Editing an antibody against a MarR family regulator

The target is a MarR family winged helix-turn-helix transcriptional regulator from Marinicella: MNQPNANTQTLIQLWTQTNALVRQLDAHLGAVHGLGFAEYMALHHLNAAPQLMLRRIDLARVLCRSASGVTKMLNPMEKVGLVSKQVNPRDARVSLVKLTAAGLRSYQQANNSLNQLSAGVFQHLDTADAEQLHGLLSGLST

The starting antibody Fv, with VH and VL each numbered sequentially: VH: QVQLLESGAVLARPGTSVKISCKASGFFIDLYTMHWVKQRPGQGLEWIGGNDQVFGTTMYDPKFQGRVTITADTSTSTVFMELSSLRSEDTAVYYCARFEYGAFNYWGQGTLVTVSS VL: DIQMTQSPSSLSASVGDRVTITCKASQDIDKFLSWYQQKPEKAPKSLIYYTDFLADGVPSRFSGSGSGTDYTLTISSLQPEDFATYYCLQSYSDLLTFGGGTKVEIK

The two are predicted to dock like this:
Amino acid sequence: MNQPNANTQTLIQLWTQTNALVRQLDAHLGAVHGLGFAEYMALHHLNAAPQLMLRRIDLARVLCRSASGVTKMLNPMEKVGLVSKQVNPRDARVSLVKLTAAGLRSYQQANNSLNQLSAGVFQHLDTADAEQLHGLLSGLST
Amino acid sequence: QVQLLESGAVLARPGTSVKISCKASGFFIDLYTMHWVKQRPGQGLEWIGGNDQVFGTTMYDPKFQGRVTITADTSTSTVFMELSSLRSEDTAVYYCARFEYGAFNYWGQGTLVTVSS
Amino acid sequence: DIQMTQSPSSLSASVGDRVTITCKASQDIDKFLSWYQQKPEKAPKSLIYYTDFLADGVPSRFSGSGSGTDYTLTISSLQPEDFATYYCLQSYSDLLTFGGGTKVEIK
């Protein structure tokens, strides 16, 4: 009686496809670059930031993780030199995360692999379809 | 394949405003920080500001704070710069540029703004 | 605010010469320095990012080096198409600053 409506069915498909894609990306990034996709996304957001730096709380927000979850991810990344922890010079209680030289290189190399993988993922969609999909996803309320 | 196409040259009077555009093709601007750079005739490059689409934040060089507004329309893949209270020293070429890997890897062709009375 | 001092402001050189251009930052910029080439009435072109990574399509005669406050662009054997103005940019801080430029002219 209370079956998923069309919007709910669409959310289920989105969840299914997203998780399948993330698993595929995780496996490839792990095998080739020693990165999980969550770590790649952290590097991506740091690279997109104007100073290559974000507050830890902001990074947690864009990664859709708890503060403790981000800390657990960042600790190993810092140990291998991909990111560094810094203090806000105007407020020493604010934790900042900055992309390092090694992190920038790792992000660049991972993008080469992801660009090849994504060509396969989109092989049945033309450029117009892919652009439309991007715009439709941007229209979702989150 | 990445291209940044800026709007055409503008002739403006002192005290007015100008809004110039930068249309991106070959990428989605909502994944990048987009910036504007000024170059007066015979002079060097001067950073104006940048807009981060992910966080919706904008940073400006203090010299332009209060006179410049950088905005974006992700649905049209277009970034804008509006400069108000124009002066003769605002006569310059204005470039848009994409920021990635700590650098400006792609540039628009430049928009000449001429301010004359 | 990080100041970038670029030197020399101009130089004259012949085809085949080795050319060196330097940028000095007012503080440590942790290798977040890029180099650009600009020809008259053209947009700047990216040459090098993050101190020593060559941008796509840039000839291998261009190289970058440096650390801390001191950075260098080198052209190992100057070609006719290399006569241009060169700029450095620091991207360590949220307030980006260019060097003053170096004009490379035919001797």
């Amino acid at each position: 009686m209370n079956q998923p409506n069309a919007n709910t069915q669409t959310l289920i498909q989105l969840w299914t496809q997203t998780n399948a894609l993330v698993r595929q990306l995780d496996a490839h990034l792990g095998a080739v670059h020693g990165l999980g996709f969550a770590e790649y996304m952290a590097l991506h957001h740091l690279n997109a930031a104007p100073q290559l730096m974000l507050r830890r709380i902001d990074l947690a927000r864009v990664l859709c993780r708890s503060a403790s979850g981000v800390t657990k991810m960042l600790n190993p990344m810092e140990k291998v030199g991909l990111v560094s922890k810094q203090v806000n010079p105007r407020d020493a209680r604010v934790s900042l995360v900055k992309l390092t030289a090694a992190g920038l290189r790792s992000y660049q190399q991972a993008n080469n692999s992801l660009n090849q993988l994504s060509a396969g993922v989109f092989q049945h969609l033309d450029t117009a379809d892919a652009e439309q999909l991007h715009g439709l996803l941007s229209g979702l309320s989150t | 394949q990445v291209q940044l196409l800026e709007s055409g040259a503008v002739l403006a009077r002192p005290g007015t405003s100008v809004k110039i555009s930068c249309k991106a093709s070959g990428f989605f601007i909502d994944l990048y920080t987009m910036h504007w750079v000024k170059q007066r005739p015979g002079q060097g490059l001067e950073w104006i500001g940048g807009n981060d689409q992910v966080f919706g934040t904008t940073m400006y060089d203090p010299k332009f704070q209060g006179r410049v507004t950088i905005t974006a329309d992700t649905s049209t893949s277009t970034v804008f710069m509006e400069l108000s209270s124009l002066r003769s020293e605002d006569t310059a070429v204005y470039y848009c540029a994409r920021f990635e890997y700590g650098a400006f890897n792609y540039w628009g062709q430049g928009t000449l703004v001429t301010v004359s009375s | 605010d990080i100041q970038m001092t670029q030197s020399p402001s101009s130089l004259s050189a012949s085809v085949g010469d080795r050319v060196t251009i330097t940028c000095k930052a007012s503080q440590d910029i942790d290798k977040f320095l890029s180099w650009y080439q600009q020809k008259p009435e053209k947009a700047p072109k990216s040459l090098i990012y993050y101190t020593d990574f060559l941008a796509d399509g840039v000839p291998s005669r261009f190289s970058g080096s440096g650390s801390g406050t001191d950075y260098t662009l080198t052209i190992s054997s100057l070609q006719p198409e290399d006569f241009a103005t060169y700029y450095c940019l620091q991207s360590y801080s949220d307030l980006l600053t260019f060097g003053g430029g170096t004009k490379v002219e035919i001797k």

All structures and outcomes here come from computation, not from laboratory measurement.

Step 1. Problem: Is VH Asp30Ser/Val54Met harmful or helpful to the starting design, our first template? Solution: Harmful, the prediction says. In the template, Asp30 hydrogen-bonds to target His134, and Val54 grazes target His45 and Val62. The variant cannot be placed reliably; serine may lack the reach, or methionine the room.

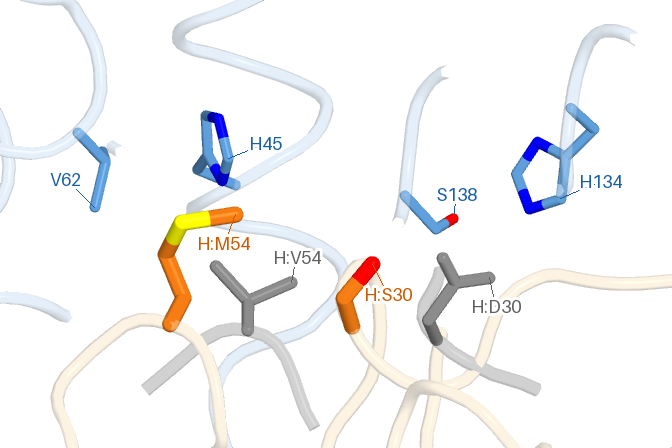
VH Asp30Ser/Val54Met near target His45, Val62 and His134, with old side chains gray, new ones orange and target residues blue. Only one of the repeated predictions is pictured each time, with dashes for its possible hydrogen bonds; only those that persist from model to model count as bonds in the text.

Step 2. Problem: True or false: VH Tyr101Ser/VL Leu95Pro weakens binding. Solution: False; predicted binding is far stronger. In CDR-H3, Tyr101 lies against target Leu104, Tyr107 and Gln108, its backbone hydrogen-bonding to target Asn47. Serine gives up that packing but engages Asn47 through both backbone and side chain, perhaps seating the loop better. VL 95 makes no lasting contact either way, though proline could stiffen CDR-L3. Both edits enter the template.

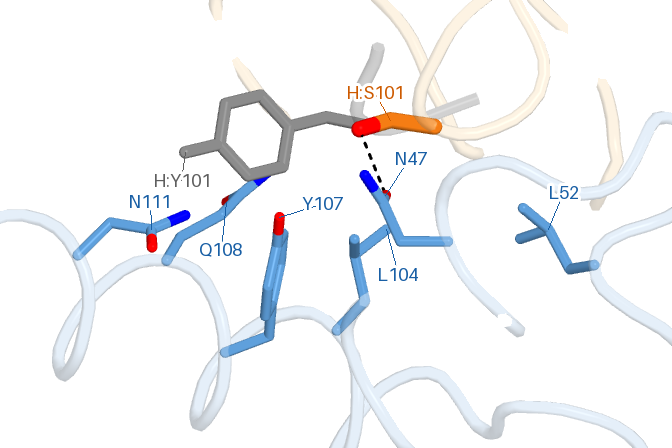
VH Tyr101Ser among target Asn47, Leu104, Tyr107 and Gln108.

Step 3. Problem: Is the VH Phe99His/VL Tyr50Ser variant a weaker or stronger partner? Solution: Far weaker, as modelled, with no dependable placement. The template's Phe99 rests on target Pro50, and its Tyr50 covers target Leu52, Ala101 and Leu104. Both replacements are smaller and more polar, probably a poor match for these nonpolar surfaces.

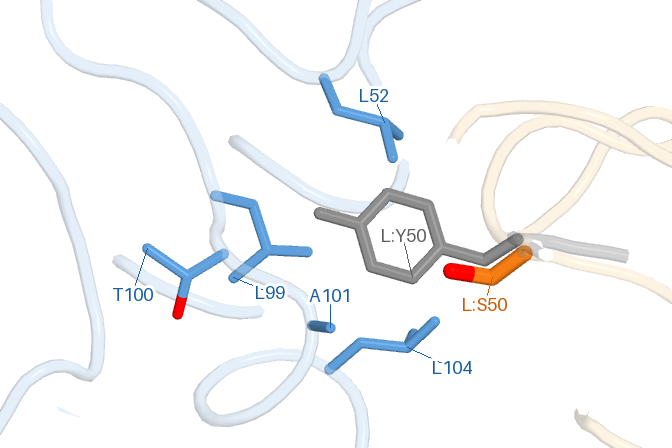
VL Tyr50Ser beside target Leu52, Ala101 and Leu104.

Step 4. Problem: Is VH Phe99Gly/Ser101Tyr/VL Asp94Asn bad news for binding? Solution: Yes, predicted binding suffers. Glycine abandons target Pro50. Tyrosine regains its old packing but loses serine's side-chain bond to target Asn47, and VH Glu100 also lets go of Asn47. VL 94 still just brushes target Gln51, so the VH edits are the likelier causes.

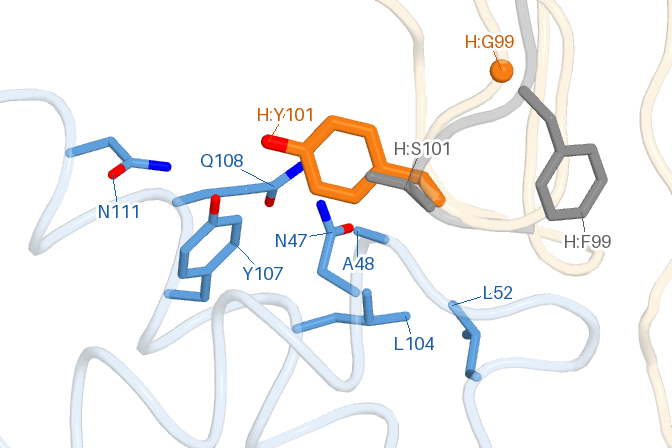
VH Ser101Tyr/Phe99Gly near target Asn47, Ala48, Leu104 and Tyr107.

Step 5. Problem: Does VH Phe28Ser/VL Phe32Tyr leave affinity intact? Solution: No, predicted affinity drops sharply, and the binding position becomes uncertain. In the template, Phe28 leans on target Glu131 and His134, and Phe32 on target Gln51, Leu52 and Lys98. Losing the first ring could be costly, as could crowding the second with a hydroxyl.

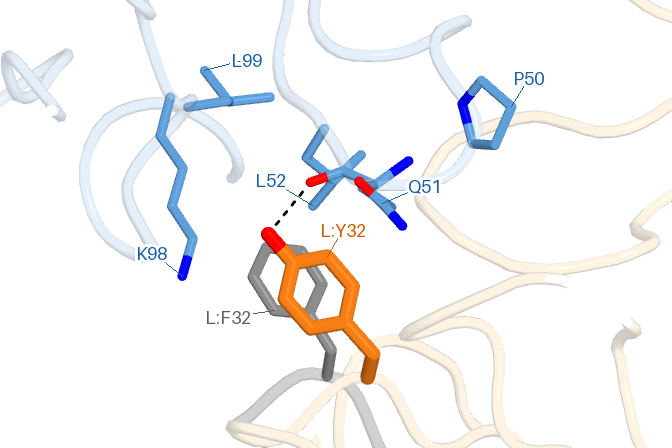
VL Phe32Tyr beside target Gln51, Leu52 and Lys98.

Step 6. Problem: Will the target be bound less tightly after VL Asp30Tyr/Ser91Tyr/Asp94Tyr? Solution: Yes, much less tightly in the prediction, which finds no convincing arrangement. Tyrosine cannot replace Asp30's salt bridge to target Lys98. Ser91 skims target Pro50 and Gln51, and Asp94 skims Gln51, so large rings there may also collide with that loop.

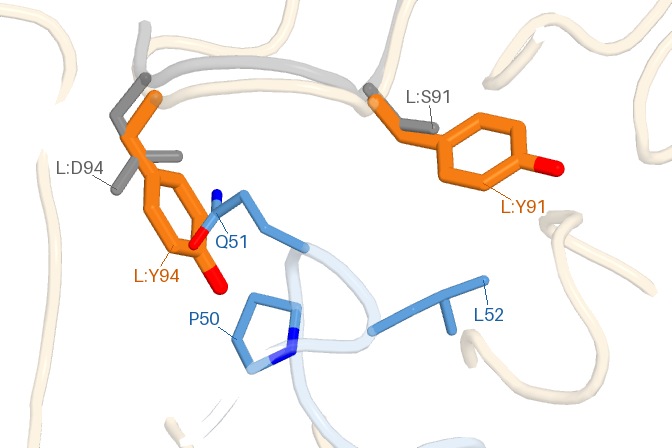
VL Ser91Tyr/Asp94Tyr laid onto the earlier design's pose, near target Pro50, Gln51 and Leu52.

Step 7. Problem: Is VH Leu31Gln harmful or helpful? Solution: Helpful, according to the prediction. This CDR-H1 leucine only grazes target Ala48 and His134, whereas glutamine hydrogen-bonds to target His44. An amide seems better suited than a hydrocarbon to these histidine surroundings. The edit, isolated here, joins the template.

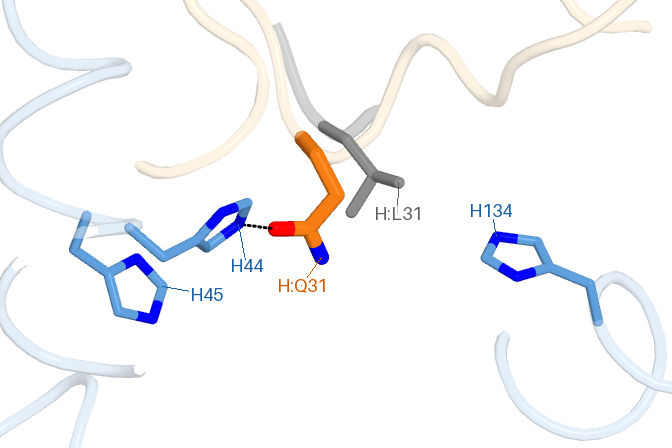
VH Leu31Gln near target His44, His45 and His134.

Step 8. Problem: True or false: VH Phe28Tyr/Thr33Ile/VL Lys31Asp weakens binding. Solution: False; predicted binding barely shifts. Tyr28 keeps a ring against target Glu131 and His134. Thr33 only skirts target Ala48, while isoleucine reaches target Pro50, but VH Glu100 loses its bond to target Asn47. VL 31 stays out of steady contact. The template is unchanged.

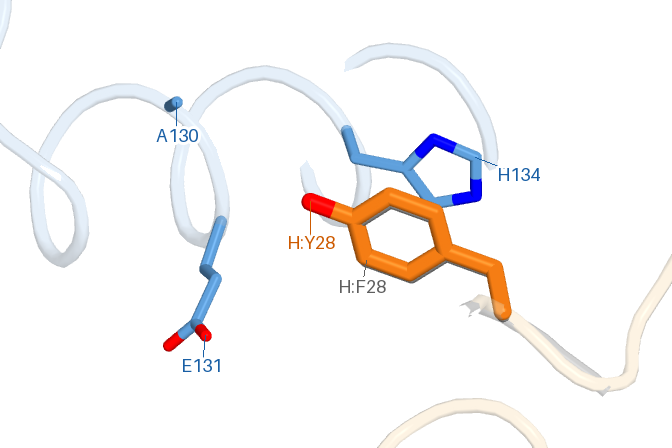
VH Phe28Tyr beside target Ala130, Glu131 and His134.

Step 9. Problem: Is the VH Phe28Tyr/VL Ala55Lys variant a weaker or stronger partner? Solution: Neither, as computed, so the template stays. Tyrosine again preserves the packing at VH 28, and neither VL 55 residue engages the target. VL Asp94 gains a hydrogen bond to target Gln51 as the VL Tyr92 backbone loses its own, and VH Glu100 releases target Asn47.

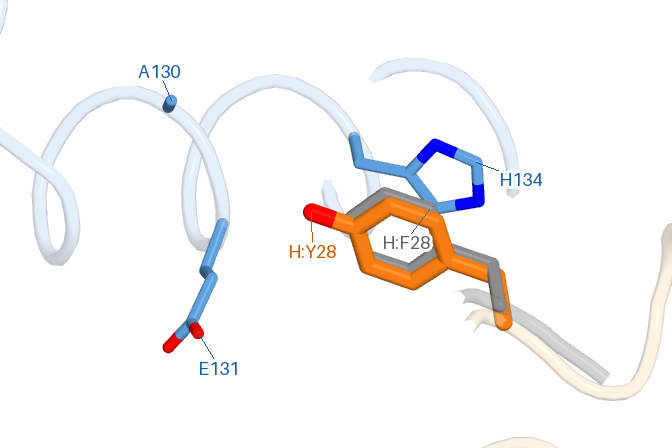
VH Phe28Tyr with target Glu131 and His134.

Step 10. Problem: Is VL Tyr49Trp/Tyr50Phe/Phe53Leu bad news for binding? Solution: Yes, predicted binding suffers badly. Trp49 loses tyrosine's hydrogen bond to target Gln108 and its packing on target Leu104. Phe50 keeps target Ala101 and Leu104 but drops Leu52. Leu53 gives up target Ala101, Leu104 and Arg105. VL Asp30's salt bridge also breaks, and new VH contacts do not compensate. The original rings seem to fit this helix as a set.

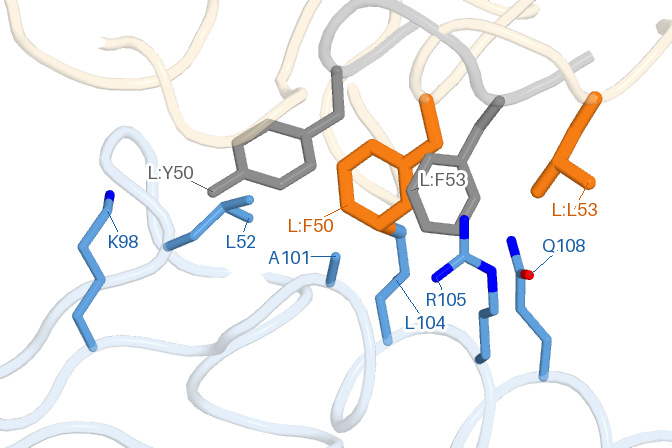
VL Tyr50Phe/Phe53Leu near target Leu52, Ala101, Leu104 and Arg105.

Step 11. Problem: Does VH Gln31Leu/Thr33Glu/Ser101Asn leave affinity intact? Solution: No, predicted affinity plunges, with no trustworthy placement. Leucine cannot hydrogen-bond to target His44, but earlier templates docked with it. That suggests further trouble from a charge near target Ala48, or from asparagine upsetting serine's bonds to target Asn47.

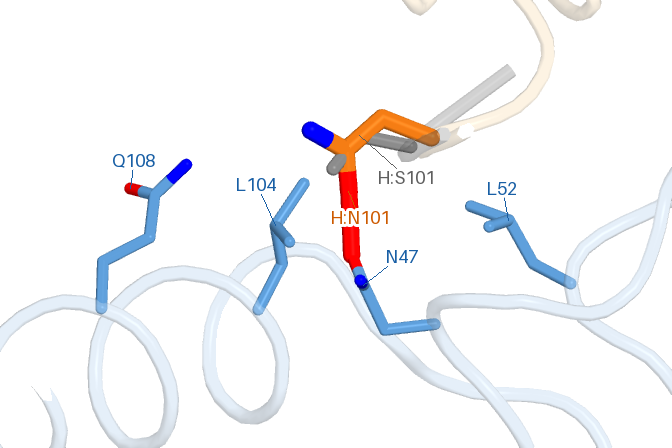
VH Ser101Asn near target Asn47, Leu52, Leu104 and Gln108.

Step 12. Problem: Will the target be bound less tightly after VH Ser101Ile/VL Ser93Gly? Solution: Yes, far less tightly in the prediction, and the complex is poorly defined. Isoleucine has no hydroxyl for target Asn47. Since bulky tyrosine can dock here, branching may matter more than size. Glycine, replacing a serine that brushes target Gln51, might also loosen CDR-L3.

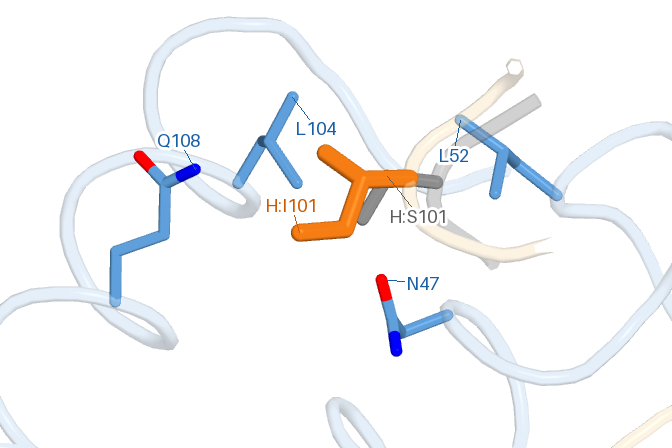
VH Ser101Ile near target Asn47, Leu52 and Leu104.

Step 13. Problem: Is VH Thr33Ile harmful or helpful? Solution: Neither, by prediction. Isoleucine exchanges threonine's faint touch on target Ala48 for packing against target Pro50, while VH Glu100 loses its bond to target Asn47. Gain and loss may cancel, and the template keeps threonine.

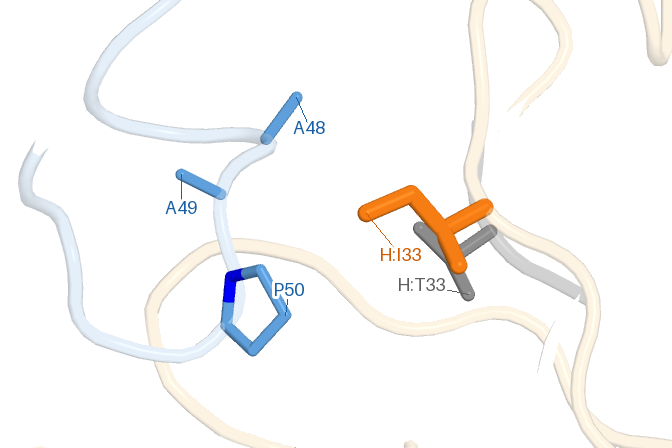
VH Thr33Ile beside target Ala48, Ala49 and Pro50.

Step 14. Problem: True or false: VH Gly102Phe/VL Asp30Lys weakens binding. Solution: True; predicted binding is far weaker, and no clear docking emerges. Gly102 sits lightly against target Leu52, where a ring may not fit. Lysine puts a positive charge where Asp30 pairs with target Lys98, inviting repulsion. Either could be responsible.

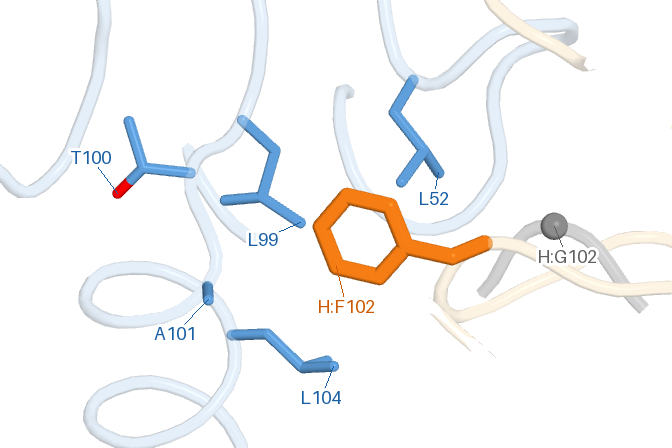
VH Gly102Phe near target Leu52, Ala101 and Leu104.

Step 15. Problem: Is the VH Thr33Ile/Asp52Tyr/Gly56Asp variant a weaker or stronger partner? Solution: Stronger, as modelled. Ile33 again meets target Pro50. In CDR-H2, Asp52 has no lasting contact, but tyrosine lies against target Ala49 and Pro50, a nonpolar patch suited to a ring. VH 56 remains out of contact, and VH Ser101 gains packing on target Leu104. With Thr33Ile neutral alone, Tyr52 is the likeliest contributor, though never tested separately. All three edits enter the template.

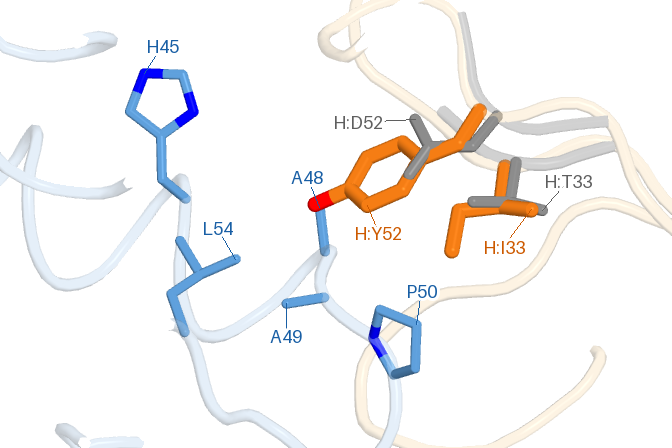
VH Asp52Tyr/Thr33Ile around target Ala48, Ala49 and Pro50.

Step 16. Problem: Is VH Ala103Gly/VL Ala55Lys bad news for binding? Solution: Yes, predicted binding falls. Neither position steadily touches the target before or after, so contacts do not explain it. Ala55Lys appears in the neutral step 9, hinting that glycine may make CDR-H3 too flexible.

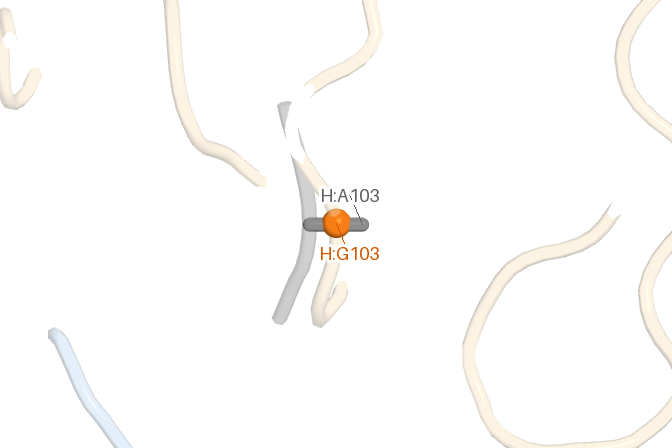
VH Ala103Gly, with no target residue close enough to draw.

The best design is the template from step 15, predicted to bind far better than the start. It carries VH Leu31Gln/Thr33Ile/Asp52Tyr/Gly56Asp/Tyr101Ser and VL Leu95Pro: VH: QVQLLESGAVLARPGTSVKISCKASGFFIDQYIMHWVKQRPGQGLEWIGGNYQVFDTTMYDPKFQGRVTITADTSTSTVFMELSSLRSEDTAVYYCARFESGAFNYWGQGTLVTVSS VL: DIQMTQSPSSLSASVGDRVTITCKASQDIDKFLSWYQQKPEKAPKSLIYYTDFLADGVPSRFSGSGSGTDYTLTISSLQPEDFATYYCLQSYSDPLTFGGGTKVEIK

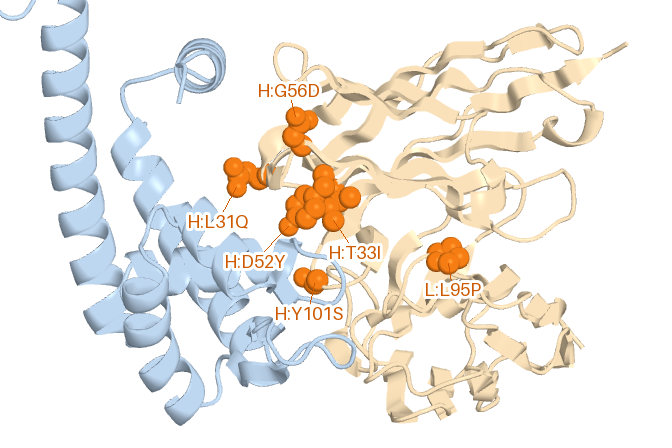
The final complex, with the target pale blue, the binder pale orange and side chains that differ from the start as orange spheres.

What does this target want? The predictions favor polar partners for its polar helix residues: VH Gln31 for His44, VH Ser101 for Asn47, VH Asp30 for His134 and VL Tyr49 for Gln108, plus an acidic VL Asp30 for Lys98. Elsewhere they favor rings: VH Tyr52, with Ile33 alongside, over target Ala49 and Pro50; VH Phe55 on target Leu54, Asp58 and Val62; phenylalanine or tyrosine at VH 28 against target Glu131 and His134; and VL Phe32, Tyr50 and Phe53 across target Leu52, Lys98 and the helix from Ala101 to Arg105.

Although these edits come only in combinations, the predictions discourage shrinking the contact rings or VH Phe99, replacing VH Ser101, removing the negative charge at VL 30, and adding bulk at VH 102 or VL 91 and 94.